Notes on a Minibinder Interface with a Turtle C-type Lectin Domain

The most distinctive residue of this site is a tyrosine on an exposed loop of the target, a broad aromatic face with a basic arginine close by in sequence. The target is a C-type lectin domain-containing protein from Testudines (turtles), and the sequence shown may be one domain of it. The binder is a 65-residue minibinder with three helices. Everything here, structures and effects alike, is computed; nothing is measured.

Target sequence: ASYRHKLRTQAANSTALCPPAGPACPDGWMGYRGKCYYFSEAEGNWNNSQSQCSALSASLAGIDSEQEMTFLLRHKDAHDHWIGLRREQGQPWKWTNGTEFNHLFQIRGGGDCAYLNDEKGVSSSRCYMGRRWICTKPEVYVMGKGTALEGSSK

Starting binder sequence: GPPRLSPEDVRKAKKLDDESLERQFEWHLRQYFNATPETLTPDQQEAIRQYLDVAYDEMKRRRAQ

The predicted pose of the binder on its target:
């Protein structure tokens, strides 16, 4: 009994060295698969929304997989949210990082700015209308005593 | 012809709860009155005005209930 108590106590002290760093997202952000997401409660046009994300060292959400899309759709409320997908008239859709849209999902409507709609899909509309938005930035992993896990390739 | 508010924007204004609809109205009202030629084209400002009319009528309809 005393021995096992000492092991639990010592294990907590030494193996923790600190609590596991884990994914490190700021308060009010939600972590998922290496990214942090912020769902605004304010409104803005597409440009204002991108500026707000940039002020937080983030950008309007880029969506790279069906898993990410499913996560965002489950966790947003019923409001529309701008995402980081926009086009110039007559041009292909592009993500904010300059990558061309790969047609991962259908975009409905004839607008030039994309948003997650209230029907679990993606729509487009005029970029000057007000909607909530989603920011994203990478999670940062910090191991307490000595190992950063950045740079691991998959 | 003059710009038209999208049917989706009209539908969504009618689906918002009271607080969200008021926020949408106030946000767009600020854009409308603060507009300059450099911030909104006349067509864009008219589209916002059309949204304001829809949102205002809906808020008024709800108050009458």
């Amino acid at each position: 009994a005393s021995y096992r108590h000492k092991l639990r106590t010592q294990a907590a002290n030494s193996t923790a060295l600190c609590p596991p760093a884990g994914p490190a997202c700021p308060d009010g952000w939600m972590g998922y698969r290496g990214k942090c997401y912020y769902f605004s409660e304010a409104e803005g046009n597409w440009n204002n929304s991108q500026s707000q994300c940039s002020a937080l060292s983030a950008s309007l959400a880029g969506i790279d997989s069906e898993q990410e899309m499913t996560f965002l759709l489950r966790h947003k409320d019923a409001h529309d949210h701008w995402i980081g997908l926009r086009r110039e008239q007559g041009q292909p859709w592009k993500w904010t990082n300059g990558t061309e849209f790969n047609h991962l999902f259908q975009i409905r409507g004839g607008g030039d700015c994309a948003y997650l709609n209230d029907e679990k899909g993606v729509s487009s509309s005029r970029c000057y209308m007000g909607r909530r938005w989603i920011c994203t930035k990478p999670e940062v992993y910090v191991m307490g005593k000595g190992t950063a896990l950045e740079g691991s390739s998959k | 012809g003059p710009p038209r508010l999208s049917p989706e924007d009209v539908r969504k204004a009618k689906k918002l709860d009271d607080e969200s609809l008021e926020r949408q109205f106030e946000w767009h009202l600020r854009q409308y009155f603060n507009a300059t030629p450099e911030t909104l084209t006349p067509d864009q400002q008219e589209a916002i005005r059309q949204y304001l009319d829809v949102a205002y009528d809906e808020m008024k309809r709800r108050r009458a209930q």

The tyrosine is target Tyr128. In the starting design, binder Leu40, Gln44, Ala47 and Ile48 pack against it. Nearby, binder Trp27 lies on target Glu43, Gly44, Asn45, Met129 and Gly130. At the other end of the interface, binder helix 1 meets an acidic patch, target Asp80 and Asp118, with Lys12 and Lys15, while binder Asp9 faces target Arg131. The starting design is the first baseline, and each mutant below is compared with the baseline of its moment.

1. The first mutant carries p.Asp9Asn, in binder helix 1. Asp9 forms a salt bridge with target Arg131. The substitution is predicted to destabilize the complex severely, so the baseline stays. The model gives no trustworthy placement for Asn9, so its contacts cannot be read. Asparagine is similar in size but uncharged, and the lost ionic pairing with Arg131 is the likely reason.

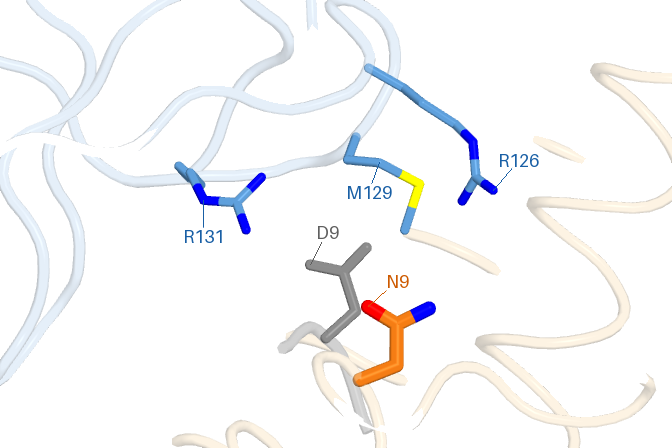
Close-up of p.Asp9Asn laid onto the earlier design's pose, with the old side chain gray, the new one orange, and target Arg126, Met129 and Arg131 blue. Each close-up shows one of several predicted models, with close polar atoms joined by dashes; the text counts only contacts that most of the models share.

2. Next comes p.Ala47His, in helix 3, where the small Ala47 packs on target Tyr128. This mutant comes out far ahead in the prediction and becomes the new baseline. His47 still packs on Tyr128 and adds a hydrogen bond to it. Elsewhere, Pro3 now packs on target Arg126, and Lys12 trades packing on Tyr115 for a hydrogen bond. A larger, polar aromatic side chain probably uses the tyrosine better than a methyl group can.

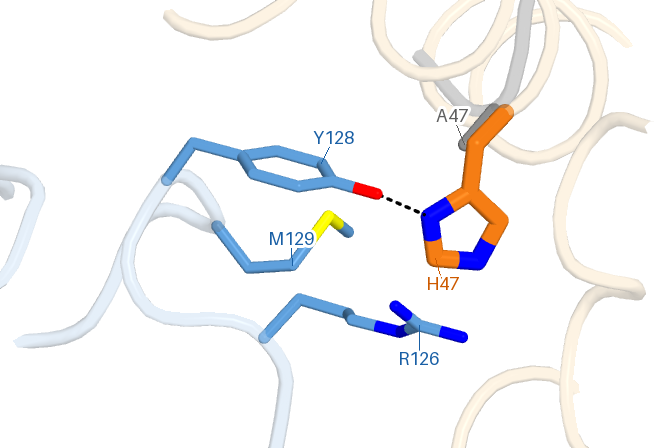
Close-up of p.Ala47His with target Arg126, Tyr128 and Met129.

3. This mutant combines p.Gln24Leu, p.Gln44Glu, p.His47Glu and p.Leu52Val. In the baseline, the Gln24 side chain hydrogen-bonds to the backbone of target Gly130, Gln44 and His47 contact Tyr128, and Leu52 has no steady target contact. The set is predicted to weaken binding greatly, and the baseline stays. Both new glutamates form salt bridges with target Arg126, but Leu24 finds no lasting partner, the pose shifts, and Lys12 no longer packs on Asp80. Leucine cannot replace glutamine's hydrogen bond, which may contribute, though the four changes cannot be separated.

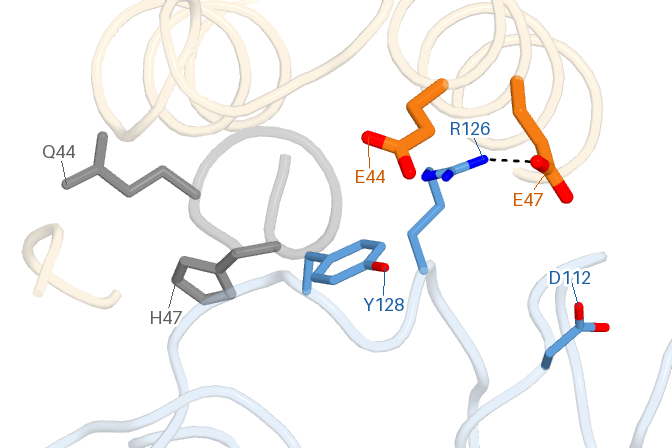
Close-up of p.His47Glu and p.Gln44Glu, the old binder laid onto the new pose, with target Asp112, Arg126 and Tyr128.

4. Here the single substitution is p.Lys12Glu, in helix 1. Lys12 packs on target Asp80, forms a salt bridge with it and hydrogen-bonds to Tyr115, although it also sits near the like-charged Arg131. The change is predicted to be very harmful, and the baseline stays. Glu12 has no reliable modelled position. Putting a negative charge beside an acidic patch probably turns attraction into repulsion.

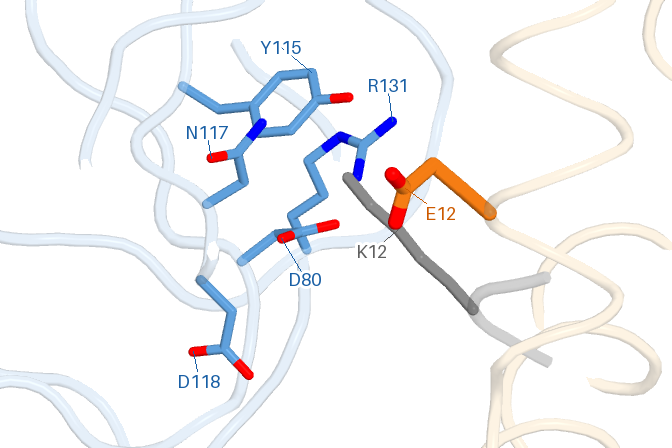
Close-up of p.Lys12Glu with target Asp80, Tyr115, Asn117, Asp118 and Arg131.

5. Four substitutions arrive together: p.Glu8His, p.Lys12Tyr, p.Gln45Arg and p.His47Glu. Glu8 lies near the like-charged Asp118 and Glu119 of the target, Lys12 pairs with Asp80, Gln45 has no steady contact, and His47 engages Tyr128. The mutant comes out clearly behind in the prediction, leaving the baseline unchanged. His8 packs on and hydrogen-bonds to Asp80 and Tyr115; Tyr12 packs on His79 and Asp80; Glu47 keeps Tyr128 and adds a salt bridge with Arg126. Tyrosine brings no positive charge to Asp80, a possible cost, but no single change can be blamed.

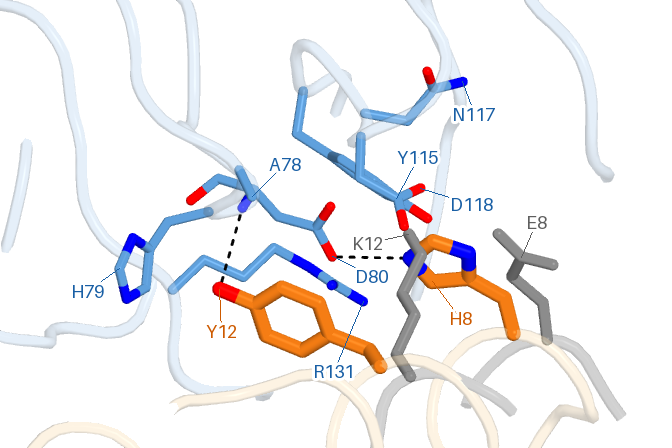
Close-up of p.Lys12Tyr and p.Glu8His with target Ala78, His79, Asp80, Tyr115, Asn117, Asp118 and Arg131.

6. Another set of four follows: p.Glu8Arg, p.Gln44Glu, p.Gln45Ala and p.Leu52Val. Glu8 sits near the acidic Asp118 and Glu119, Gln44 packs on Tyr128, and residues 45 and 52 have no steady target contact. Together they are predicted to strengthen binding, a plain gain, and this mutant is the new baseline. Arg8 forms a salt bridge with Asp118, and Glu44 still packs on Tyr128. Opposite charges now meet at position 8, but the gain belongs to the set, not to any one member.

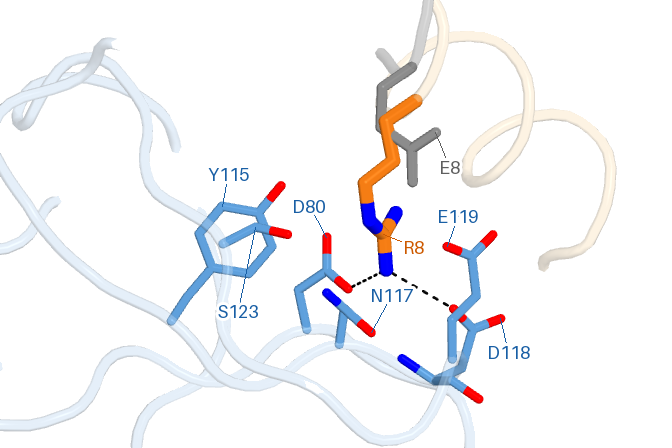
Close-up of p.Glu8Arg with target Asp80, Tyr115, Asn117, Asp118, Glu119 and Ser123.

7. The substitutions are p.Pro3Ser, p.Arg8Lys, p.Gln24Lys and p.His28Trp. Pro3 packs on Arg126, Arg8 pairs with Asp118, the Gln24 side chain hydrogen-bonds to the Gly130 backbone, and His28 does the same while packing on Gly130. The complex is predicted to be strongly destabilized, and the baseline stays. Ser3 hydrogen-bonds to Arg126, Lys8 pairs with Glu119 instead, and Lys24 adds a salt bridge with Glu43. Trp28 moves to Met129 and gives up Gly130, perhaps because it is bulkier, but the set hides which change matters.

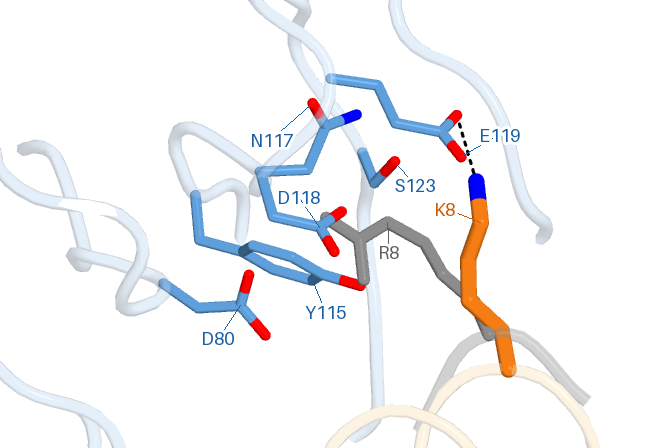
Close-up of p.Arg8Lys with target Asp80, Tyr115, Asn117, Asp118, Glu119 and Ser123.

8. This mutant has one substitution, p.Ala55Leu, in helix 3 at a position without steady target contact. It is predicted to be helpful, by a plain margin, and becomes the new baseline. Leu55 does not touch the target steadily either. Arg8 now packs on Tyr115, while Lys12 drops its salt bridge with Asp118. These contacts do not explain the gain.

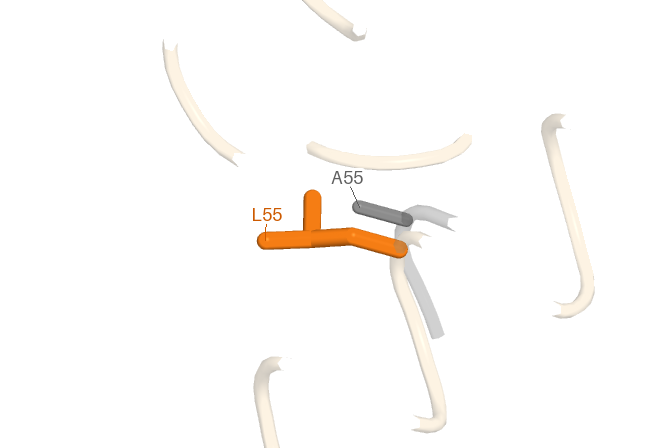
Close-up of p.Ala55Leu, where no target residue is close enough to be drawn.

9. Now p.Leu16Tyr, in a loop where Leu16 only grazes target His79. The substitution is predicted to be harmless, with essentially no change, so the baseline stays. Tyr16 packs on His79, as does Ser20, while Lys12 exchanges its salt bridge with Asp80 for one with Asp118. The extra aromatic contact seems to buy nothing overall.

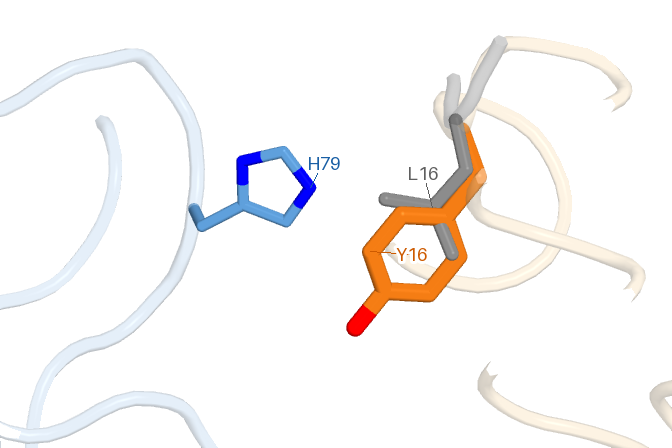
Close-up of p.Leu16Tyr with target His79.

10. In p.Ile48Val, the helix 3 residue Ile48 packs on Tyr128. Predicted binding is essentially unchanged, and the baseline is kept. Val48 packs on the same tyrosine. Both side chains are compact and hydrophobic, which probably makes them interchangeable here.

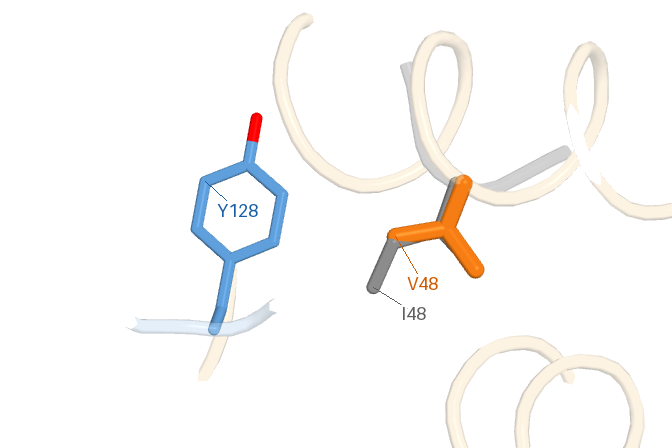
Close-up of p.Ile48Val with target Tyr128.

11. This mutant joins p.Lys12Leu, p.Gln24Leu, p.His47Glu and p.Asp57Glu. Lys12 packs on and pairs with Asp80, Gln24 holds the Gly130 backbone, His47 engages Tyr128, and Asp57 has no steady contact. The set is predicted to weaken binding plainly, and the baseline stays. Leu12 packs on Asp80 and Asp118, Leu24 makes only glancing contact, and Glu47 adds a salt bridge with Arg126 while keeping Tyr128. Leucine offers the acidic patch no charge, a plausible part of the loss but not an isolated one.

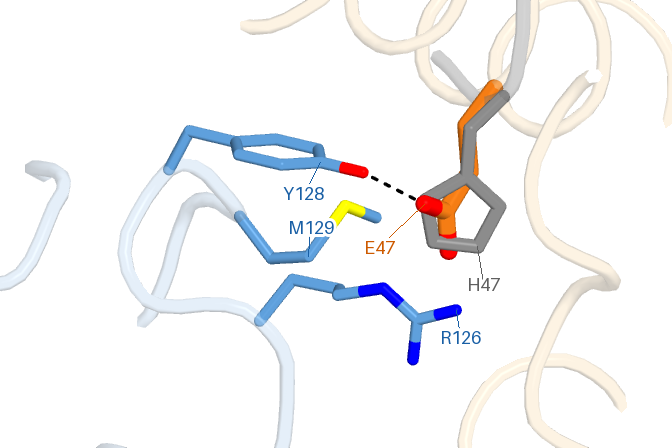
Close-up of p.His47Glu with target Arg126, Tyr128 and Met129.

12. The substitution p.Lys15Gln removes a helix 1 charge that forms salt bridges with Asp118 and Glu119. The mutant comes out level with the baseline in the prediction, and the baseline stays. Gln15 merely skims Asp118, but Lys12 gains a salt bridge with that same aspartate, which may compensate.

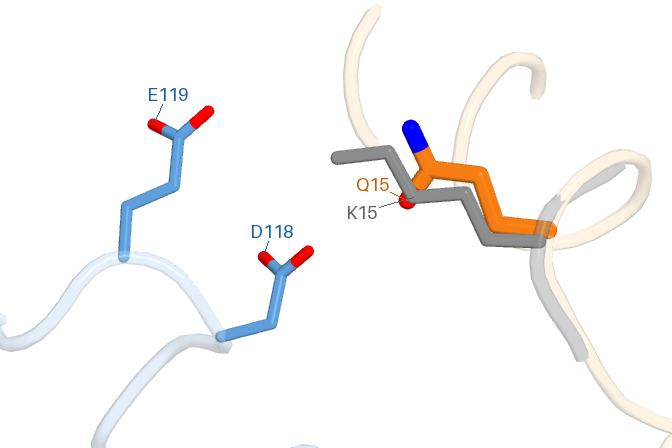
Close-up of p.Lys15Gln with target Asp118 and Glu119.

13. Position 8 is now tested alone, with p.Arg8Glu. Arg8 packs on Tyr115 and Asn117 and pairs with Asp118. Reversing its charge is predicted to be harmless, and the baseline stays. Glu8 finds other partners: a salt bridge with target Arg108 and hydrogen bonds to Tyr115 and Ser123. These probably make up for the lost ones, so arginine is not essential here.

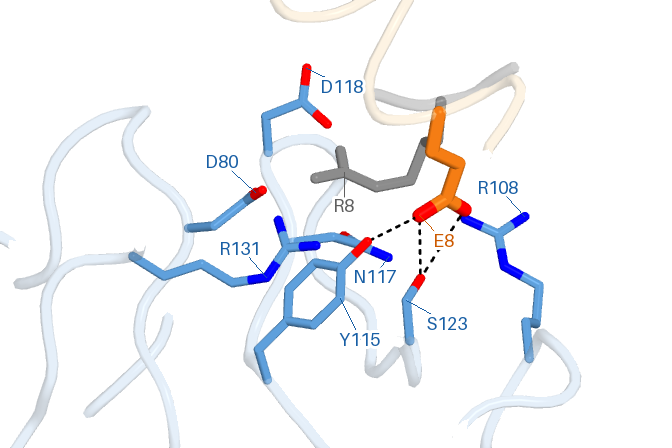
Close-up of p.Arg8Glu with target Asp80, Arg108, Tyr115, Asn117, Asp118, Ser123 and Arg131.

14. At the tyrosine again, p.Ile48Phe replaces an isoleucine that packs on Tyr128. It is predicted to destabilize the complex, a plain loss, and the baseline stays. Phe48 still packs on Tyr128, so the contact itself survives; the larger ring may simply fit less well.

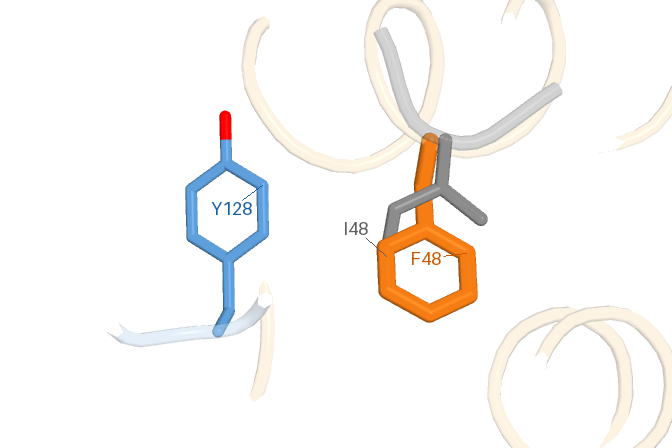
Close-up of p.Ile48Phe with target Tyr128.

15. Four substitutions fall mostly in helix 1: p.Arg8His, p.Asp9Glu, p.Lys12Arg and p.Gln31Glu. Arg8 pairs with Asp118, Asp9 with Arg131 and Lys12 with Asp80, while Gln31 has no steady contact. The mutant comes out far behind in the prediction, and the baseline stays. Arg12 pairs with both Asp80 and Asp118, yet His8 has no steady contact and Glu9 no longer reaches Arg131, only brushing Met129. Glutamate keeps the charge but is longer, which may upset that pairing; the individual effects remain unknown.

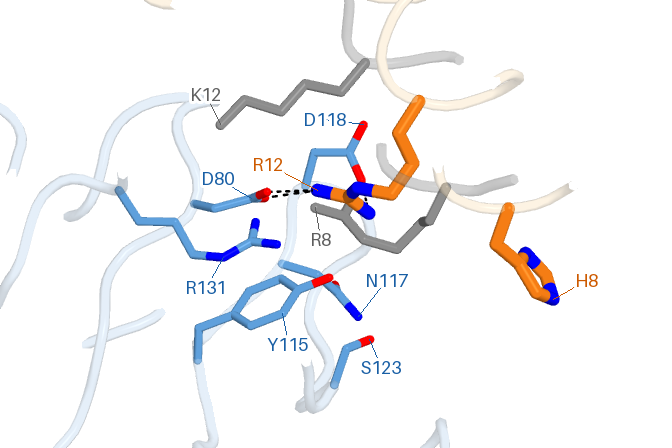
Close-up of p.Arg8His and p.Lys12Arg with target Asp80, Tyr115, Asn117, Asp118, Ser123 and Arg131.

16. With p.Lys15Arg, the starting contacts are again salt bridges to Asp118 and Glu119. The substitution is predicted to be neutral, and the baseline stays. Arg15 keeps both salt bridges, as expected when one positive side chain replaces another.

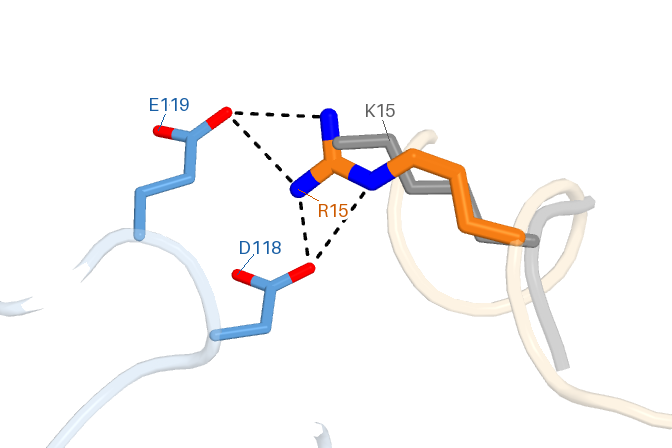
Close-up of p.Lys15Arg with target Asp118 and Glu119.

17. Here p.Arg4Gln, p.Glu44Gln, p.Ala45Gln and p.Leu55Ala come together. Only Glu44 has a steady target contact, packing on Tyr128. The set is predicted to be very harmful, and the baseline stays. Gln44 still packs on Tyr128, and the other three remain without steady contact. Arg8 stops packing on Asn117, but Lys12 gains a salt bridge with Asp118. The contacts do not account for so large a loss, and no member can be singled out.

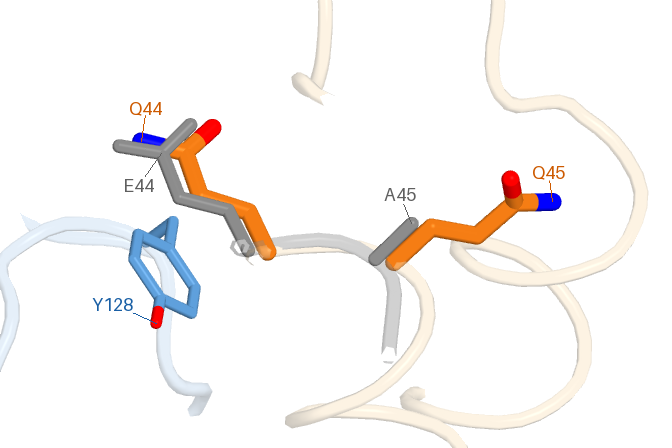
Close-up of p.Glu44Gln and p.Ala45Gln with target Tyr128.

18. This mutant carries p.Leu16Tyr, p.Gln24Asn, p.Trp27Tyr and p.His47Met. Leu16 grazes His79, Gln24 holds the Gly130 backbone, and His47 engages Tyr128. Trp27 packs across Glu43, Gly44, Asn45, Met129 and Gly130, and its side chain hydrogen-bonds to the Glu43 backbone. Binding is predicted to weaken greatly, so the baseline stays. No dependable pose emerges. Tyrosine is smaller than tryptophan and may cover less of this surface, but the effect is not isolated.

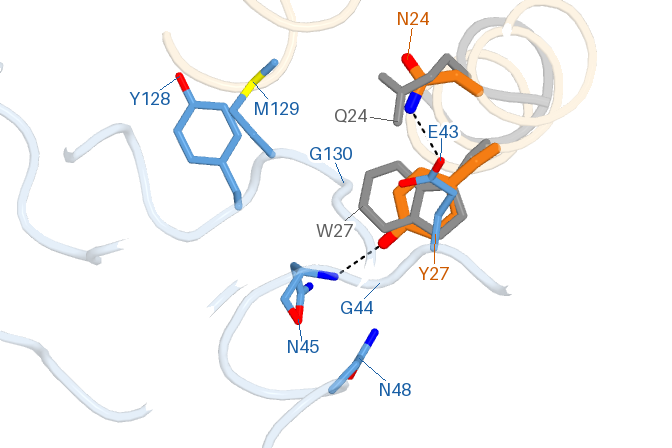
Close-up of p.Trp27Tyr and p.Gln24Asn with target Glu43, Gly44, Asn45, Asn48, Tyr128, Met129 and Gly130.

19. Finally for position 47, p.His47Glu stands alone. His47 packs on and hydrogen-bonds to Tyr128. The substitution is predicted to destabilize the complex strongly, and the baseline stays. Glu47 keeps both Tyr128 interactions and adds packing and a salt bridge with Arg126, while Pro3 leaves Arg126. The listed contacts do not explain the loss; an added salt bridge is evidently no guarantee of a better prediction.

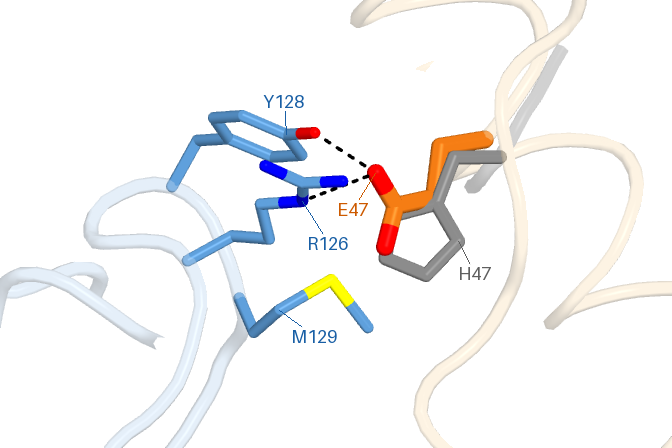
Close-up of p.His47Glu with target Arg126, Tyr128 and Met129.

The overall best is the baseline set by mutant 8. It carries p.Glu8Arg, p.Gln44Glu, p.Gln45Ala, p.Ala47His, p.Leu52Val and p.Ala55Leu, and is predicted to bind far more strongly than the starting design.

Final binder sequence: GPPRLSPRDVRKAKKLDDESLERQFEWHLRQYFNATPETLTPDEAEHIRQYVDVLYDEMKRRRAQ

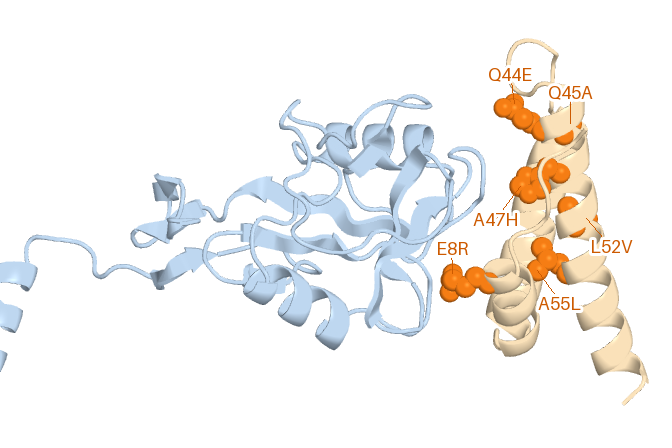
The whole final complex, with the target pale blue, the binder pale orange, and the side chains that differ from the start shown as orange spheres.

What this target wants, as far as the predictions favor anything, is a polar aromatic side chain against Tyr128. Histidine at binder position 47 is preferred to alanine and to glutamate, each in a single-substitution comparison. Beside it, position 48 favors a compact hydrophobic residue: isoleucine or valine, not phenylalanine.

In helix 1, position 9 favors aspartate facing Arg131; the neutral asparagine is strongly disfavored, and glutamate appears only in a losing set. Position 12 favors lysine near Asp80 and Asp118. Glutamate there is strongly disfavored, while tyrosine, leucine and arginine are tested only within losing sets. Positions 8 and 15 are more forgiving: arginine and glutamate are predicted to be equivalent at 8, as are lysine, glutamine and arginine at 15.

Trp27, Gln24 and His28 cover the Glu43 to Asn45 and Met129 to Gly130 surfaces. Keeping them is the cautious choice, since every set that changes any of them falls behind, though none is tested alone. Leucine at position 55 is favored without touching the target, so residues away from the interface deserve attention too. Above all, avoid judging a substitution by its new contacts alone.